# A nanobody against a HIT domain-containing protein

The surface that this nanobody covered, on a HIT domain-containing protein from Methanomicrobiales, centred on a loop in which aspartates were followed by tyrosine, proline, valine and threonine. Neighboring helices, strands and loops added aromatic rings, valines and further acidic groups, making a patchwork of nonpolar surface, negative charge and exposed backbone.

Target sequence: MKKPCIFCSPKPDVVVFSNTHAYSRFDDYPVTPGHMLIIPFRHIRSYFEISENEQSALWDLVRLGKQHLDNTYHPEGFNIAINDGMVAGQTVMHLHIHLIPRYPGDLKDPKAWVHQVLNVSETMLEIKDKPPGEKM

Starting nanobody sequence: QVQLQESGGGLVQPGGSLRLSCAASGSISSFPEMGWYRQAPGKQRELVAAIMRNGNAFYADSVKGRFTISRDNAKNTVYLQMNSLKPEDTAVYYCTARRAGRASAYWGQGTQVTVSS

Co-folded model of the target and the binder:
């Protein structure tokens, strides 16, 4: 029996923006005010299986979403993230890009957030002062 | 359809306090985001505070340490406690809410806050 995917066939009233290959919506469990998802219409799990046209369509909506959030929430920064695979934290097996607006002081240490996301080993992805993977 | 009704605005002296309330006509327990915006004459509307479904709160820099947002899901109400008020806090304050699975937000009609001696 096939379980319905929550990102397939979105109802019109959930869609903030759309184009030929993708749509955007707000996350129902947002990390911060205005947390958006950018989602291809095609049911694909992995970013690495998308076509060039889908890649372009997704990032066009990331840019449009950023402009929208700037005008309505006035964030001072963004995290843009893709959890690709269950071990990377993907919980819905339909590709979605997280566009997460950030506000002053919403993280104690912004560098620590990057390390927490990649916390298998801090030596595999260095802070911006050094190239990634330079240390064990 | 959810309706939002603000209350608690008014005239207050600098350094004073006010508590704004936003009563919703329906359940808010599943609302991902609720918050307060304000708009002063001649200025753009700006986010003041927001509270997520999980209880995490976010504040504009101009109000941090002075304002506290909270939500009471049993009463379907969101509060904004405003302390140490300054003349620059003078604005119309709007309650907002986003229902799960919706692109658009609900807005209240606003309540005037005036900080003046």

Every structure and every effect on binding described here came from computational prediction, and none was measured. Residues are numbered sequentially along each chain, without an antibody numbering scheme. In each round, mutations were made in the parent, the best design up to that point.

In the starting model, the nanobody's first two binding loops, CDR1 and CDR2, lay against the target's central loop from D28 to G34. CDR3 reached from target F26 and D28 across to D13, V14 and V16, while framework residues made polar contacts around the edge.

## Round 1: F58A

Replacing F58 in the nanobody's CDR2 with alanine gave a design that scored below the parent. The phenyl ring had rested against target T32, P33 and D106, whereas the methyl group reached only P33. Nanobody R98 also exchanged its hydrogen bond to target Y73 for one to the backbone of D27. In this setting, the surface given up apparently went uncompensated, and the starting design remained the parent.

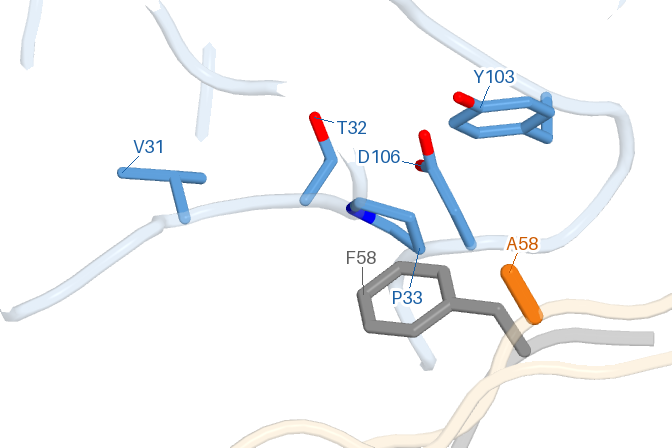
F58A beside target V31, T32, P33, Y103 and D106, with the old side chain in gray, the new one in orange and target residues in blue. These views use one predicted model apiece and draw its polar contacts as dashes; some don't hold up in repeat predictions, and the text doesn't count them.

## Round 2: G101I

The CDR3 mutation G101I was predicted to be severely damaging. The glycine backbone had formed a hydrogen bond with target D28, but the variant could not be placed reliably on the target, so its contacts were unknown. Isoleucine branches close to the main chain and restricts its conformation, which may have been incompatible with this part of the loop. Glycine was retained.

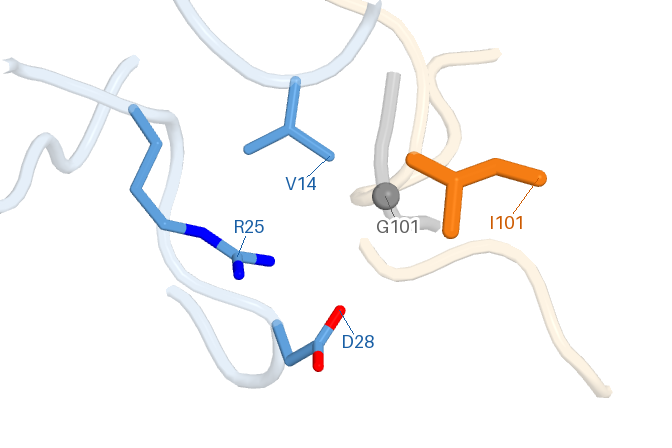
G101I with target V14, R25 and D28.

## Round 3: F58L

With F58L, the nanobody came out about level with the parent. Leucine preserved contact with target T32 and P33, though not D106. Elsewhere, nanobody L47 met target Y103, and nanobody K64 and R98 gained hydrogen bonds to the target backbone at G105 and D27. Against this, nanobody E33 lost its hold on target Y73, and nanobody Y37 its bond to the backbone of target T72. Gains and losses seemed to cancel, and the mutation was not adopted.

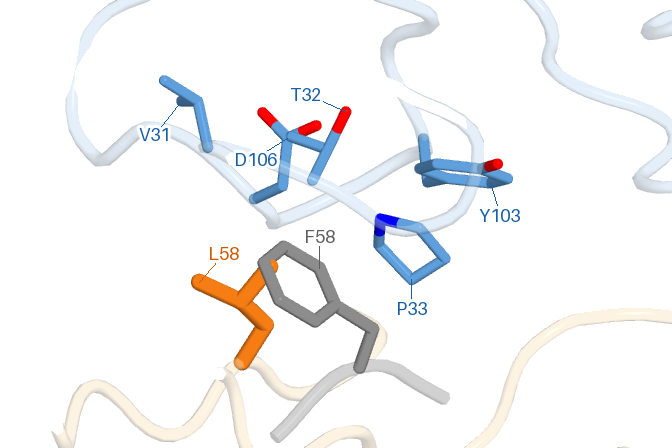
F58L with target V31, T32, P33, Y103 and D106.

## Round 4: R99E

The charge reversal R99E in CDR3 was favored by the calculation. Neither arginine nor glutamate made a persistent contact with the target, and nanobody R53 lost a hydrogen bond to target Y29, so direct contacts did not explain the gain. An effect on the shape or internal charge balance of the arginine-rich CDR3 was one possibility. The E99 design became the parent.

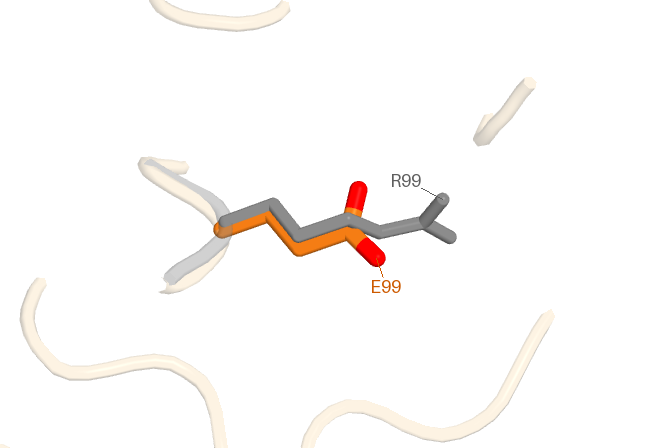
R99E, with no target residue near enough to be drawn.

## Round 5: F58L and G101N

Together, F58L and G101N were predicted to be tolerated, with no clear gain or loss. In this parent, F58 touched target T32, P33, Y103 and D106, of which leucine kept T32 and D106. N101 preserved the backbone hydrogen bond to target D28, and added contact with V14 and a hydrogen bond to R25. Nanobody Y37 shifted from target T72 to Y73, nanobody E33 let go of Y73, and nanobody Q44 bonded to target H74.

Position 101 could therefore hold something other than glycine, at least alongside L58, perhaps because asparagine adopts many of the backbone conformations that isoleucine resists. Neither mutation was carried forward.

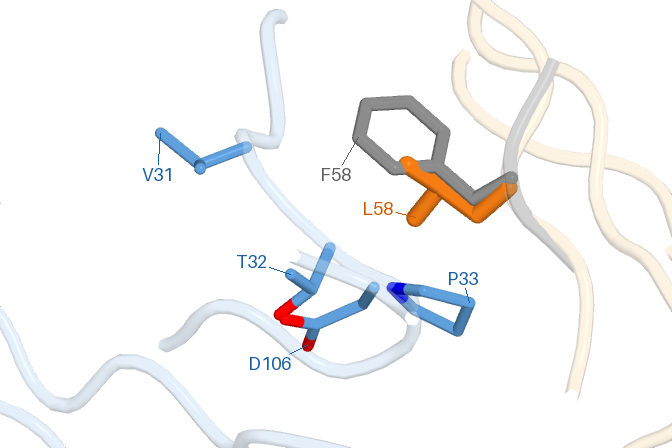
F58L with target V31, T32, P33 and D106, the old binder superimposed on the new pose.

## Round 6: M52V and A57T

The modelled interface improved when M52V and A57T were introduced into CDR2. Valine lay against the same target residues as methionine had, P30, T32 and P33, while position 57 had no lasting contact before or after. A compact, less flexible side chain may have suited the proline-rich surface, or the β-branched residues may have steadied the nanobody's own strands. The contacts did not settle the matter, and neither mutation could be credited alone. Both joined E99 in the new parent.

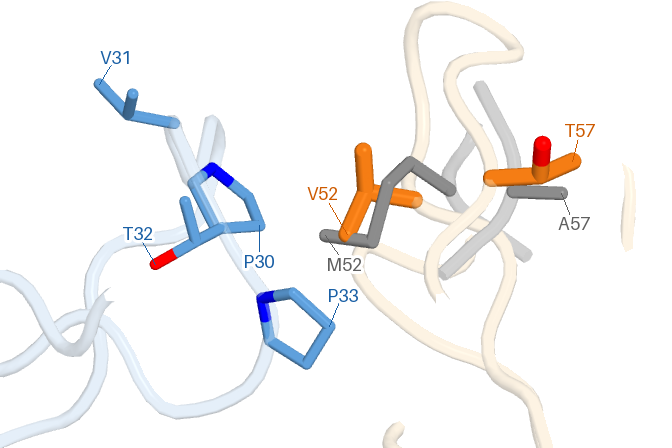
M52V and A57T with target P30, V31, T32 and P33.

## Round 7: A103I

A103I, in CDR3, came out far behind in the prediction. Alanine had made a backbone-to-backbone hydrogen bond with target D13 and touched V16. Isoleucine kept the bond and spread across target D13, V14, V15 and V16. Nanobody L47 replaced F58 against target Y103, and nanobody R53 regained its bond to target Y29. The wider contact brought no predicted benefit, possibly because a large side chain strained the fit where the two backbones ran close together. The parent was unchanged.

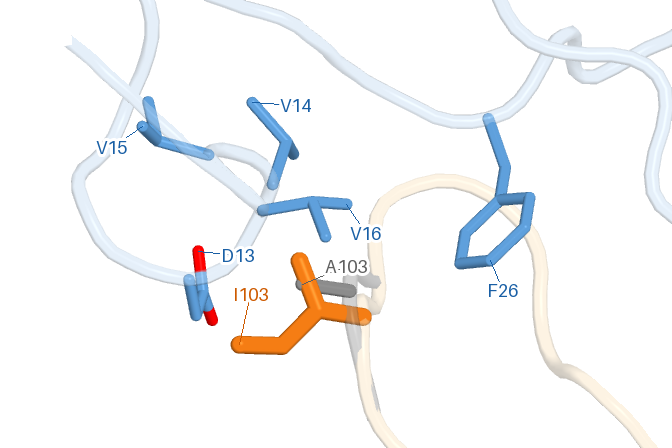
A103I with target D13, V14, V15, V16 and F26.

## Round 8: P32D

The calculation strongly disfavored P32D in CDR1. Proline had sat against target D28 and P30. Aspartate occupied the same place, but brought its negative charge close to that of D28, and nanobody F58 lost contact with target Y103. Repulsion between the carboxylates was a likely cause, perhaps compounded by the loss of proline's constraint on the loop. Proline stayed.

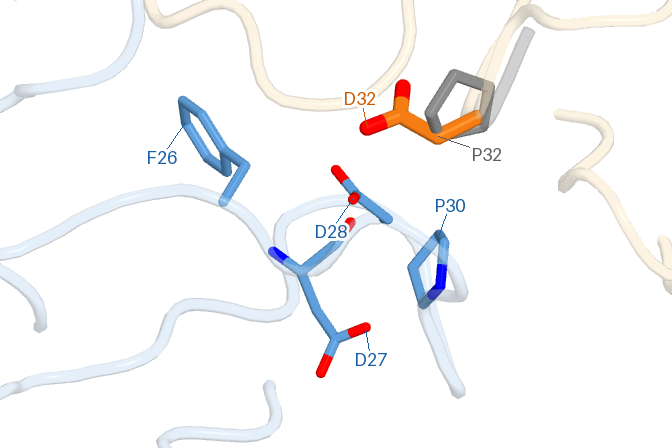
P32D with target F26, D27, D28 and P30.

## Round 9: A103L

The nanobody carrying A103L scored far below the parent. Leucine maintained the backbone bond to target D13 and the contact with V16, and extended to F26. Meanwhile, nanobody Y37 lost its bond to the backbone of target T72, and nanobody F58 parted from target Y103. Since leucine and isoleucine branch differently yet fared alike, size seemed the more probable difficulty at this position. Alanine was kept.

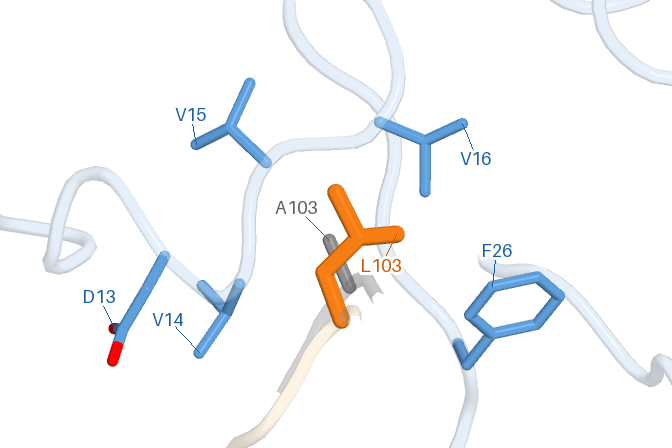
A103L with target D13, V14, V15, V16 and F26.

## Round 10: V52M and F58Y

Combining the reversion V52M with F58Y made the modelled interface deteriorate. Methionine covered target P30, T32 and P33, just as valine had. Tyrosine, however, touched only target Y103, giving up the phenylalanine's contacts with T32, P33 and D106. The added hydroxyl may have displaced the ring, but the return of methionine could also have contributed. The pair was discarded.

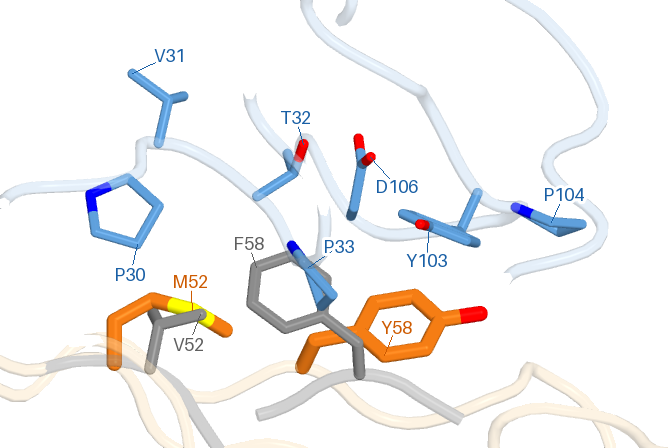
V52M and F58Y with target P30, T32, P33, Y103 and D106 among the residues drawn.

## Round 11: F58A

F58A, now made in the parent containing V52, T57 and E99, came out ahead in the prediction. Alanine remained against target P33 and Y103 while relinquishing T32 and D106. Nanobody N54 and N56 both gained hydrogen bonds to the backbone of target V31. Nanobody K64 traded its bond to the backbone of target P104 for a salt bridge with target E76, and nanobody Y37 lost its bond to target T72.

The same mutation had been disfavored in round 1, where the bonds to V31 and the salt bridge had not appeared. Removing the ring may have let CDR2 settle against the target loop only once neighboring positions 52 and 57 had changed, although a role for E99 could not be excluded. This variant became the parent.

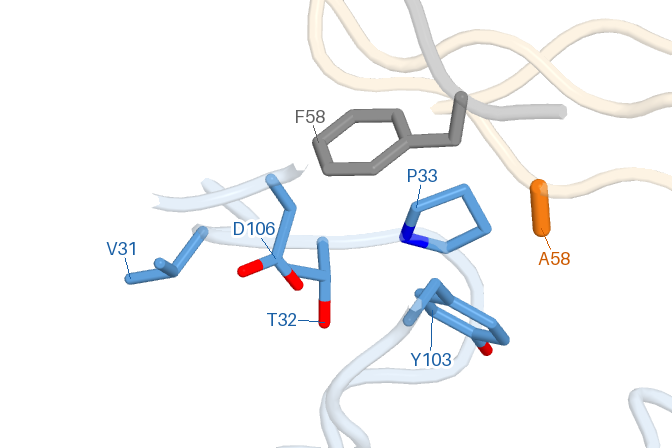
F58A with target V31, T32, P33, Y103 and D106.

## Round 12: A100H

The CDR3 mutation A100H left the prediction essentially unchanged. Histidine leaned on target D28 as alanine had, and found no new partner. Nanobody R53 lost its packing against target Y29, and nanobody R98 its bond to the backbone of target D27. There appeared to be room for a ring here but no net reward, and A100 was retained.

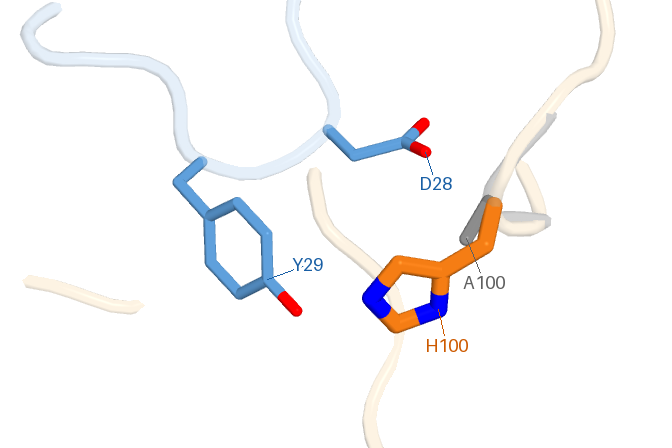
A100H with target D28 and Y29.

## Round 13: N54L

N54L, in CDR2, scored on a par with the parent. The asparagine's hydrogen bond to the backbone of target V31 disappeared, and leucine formed no stable contact in its place. That bond thus seemed dispensable, and was unlikely by itself to account for the gain in round 11. The parent kept N54.

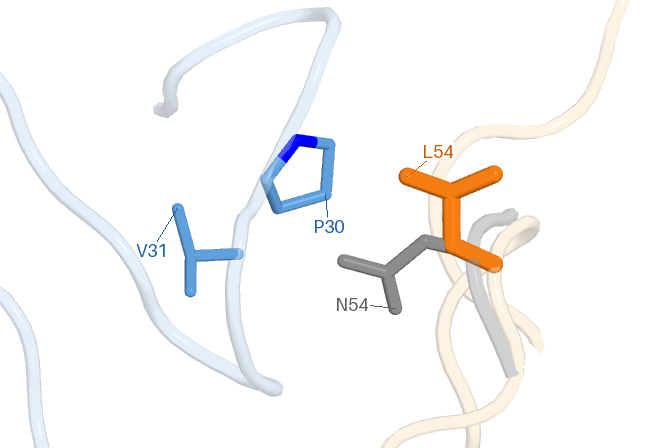
N54L with target P30 and V31.

## Round 14: P32Y and R98S

Pairing P32Y in CDR1 with R98S in CDR3 was predicted to be highly damaging. In the parent, the proline lay against target D28 and P30, while the arginine rested on target F26 and bonded to the backbone of D27. No dependable binding arrangement emerged for the variant. Disturbing both loops where they met adjacent target residues may have undermined the fit, but the separate effects were unknown. Neither mutation was kept.

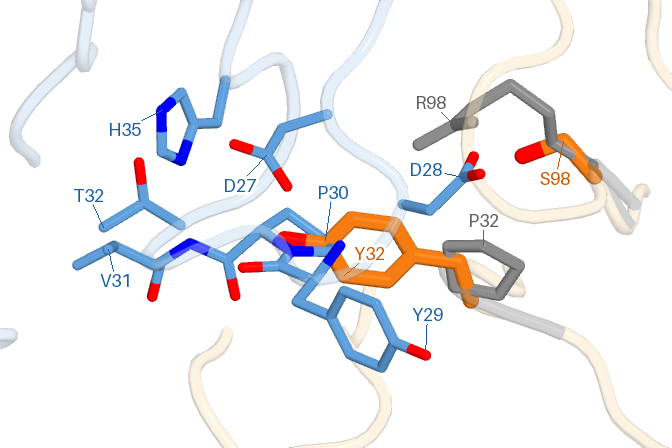
P32Y and R98S with target D27 through T32 and H35, the variant superimposed on the earlier design's pose.

## Round 15: P32H

The single mutation P32H in CDR1 was disfavored by the calculation. Histidine kept the contacts with target D28 and P30 and added a hydrogen bond to the D28 backbone. However, nanobody E33 lost its packing on target P33, nanobody R53 came away from target Y29, and nanobody R98 switched its bond from target D27 to Y73. A loss without an introduced negative charge suggested that proline's compact shape or rigidity mattered in itself. The parent stood.

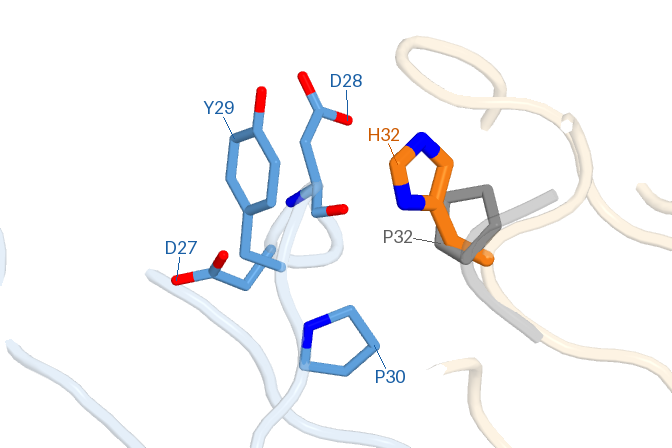
P32H with target D27, D28, Y29 and P30.

## The design with M52V, A57T, F58A and R99E

The best design overall was the one formed in round 11. It scored far above the starting nanobody, and its interface was predicted with confidence.

Final nanobody sequence: QVQLQESGGGLVQPGGSLRLSCAASGSISSFPEMGWYRQAPGKQRELVAAIVRNGNTAYADSVKGRFTISRDNAKNTVYLQMNSLKPEDTAVYYCTAREAGRASAYWGQGTQVTVSS

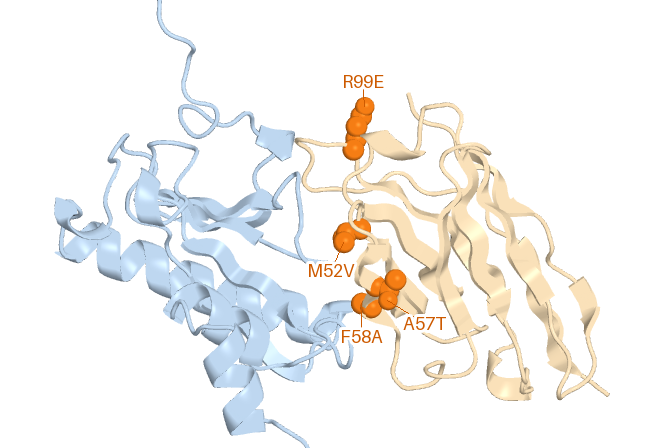
The whole final complex, with the target in pale blue, the nanobody in pale orange and side chains that differ from the start as orange spheres.

## What the predictions favored at this surface

The predictions favored compact, nonpolar side chains over the target's P30, T32 and P33, supplied by nanobody P32, A50, V52 and A58. Alanine at 58 was advantageous only in the background of V52, T57 and E99, although the last two made no persistent target contact. Polar groups surrounded this core: nanobody E33 bonded to target Y73 and the G34 backbone, nanobody R53 to the backbone of target D28, and nanobody N56 and the replaceable N54 to the backbone of target V31. At the edge, framework K64 paired with target E76.

In CDR3, the preferred design used small residues where its backbone met the target, with G101 bonded to target D28 and A103 to target D13. Arginines flanked them, R98 lying on target F26 and bonding to the D27 backbone, while R102, between the two, formed a salt bridge with D13.

The calculations argued against bulky aliphatic residues at nanobody position 103, isoleucine at 101, and replacement of the proline at 32, especially by an acid facing target D28. They also disfavored the pairs V52M with F58Y and P32Y with R98S. Histidine at 100, leucine at 54, and asparagine at 101 together with leucine at 58 were tolerated without benefit. On this surface, added contacts were a poor guide to predicted binding, and the value of a mutation could depend on the rest of the design.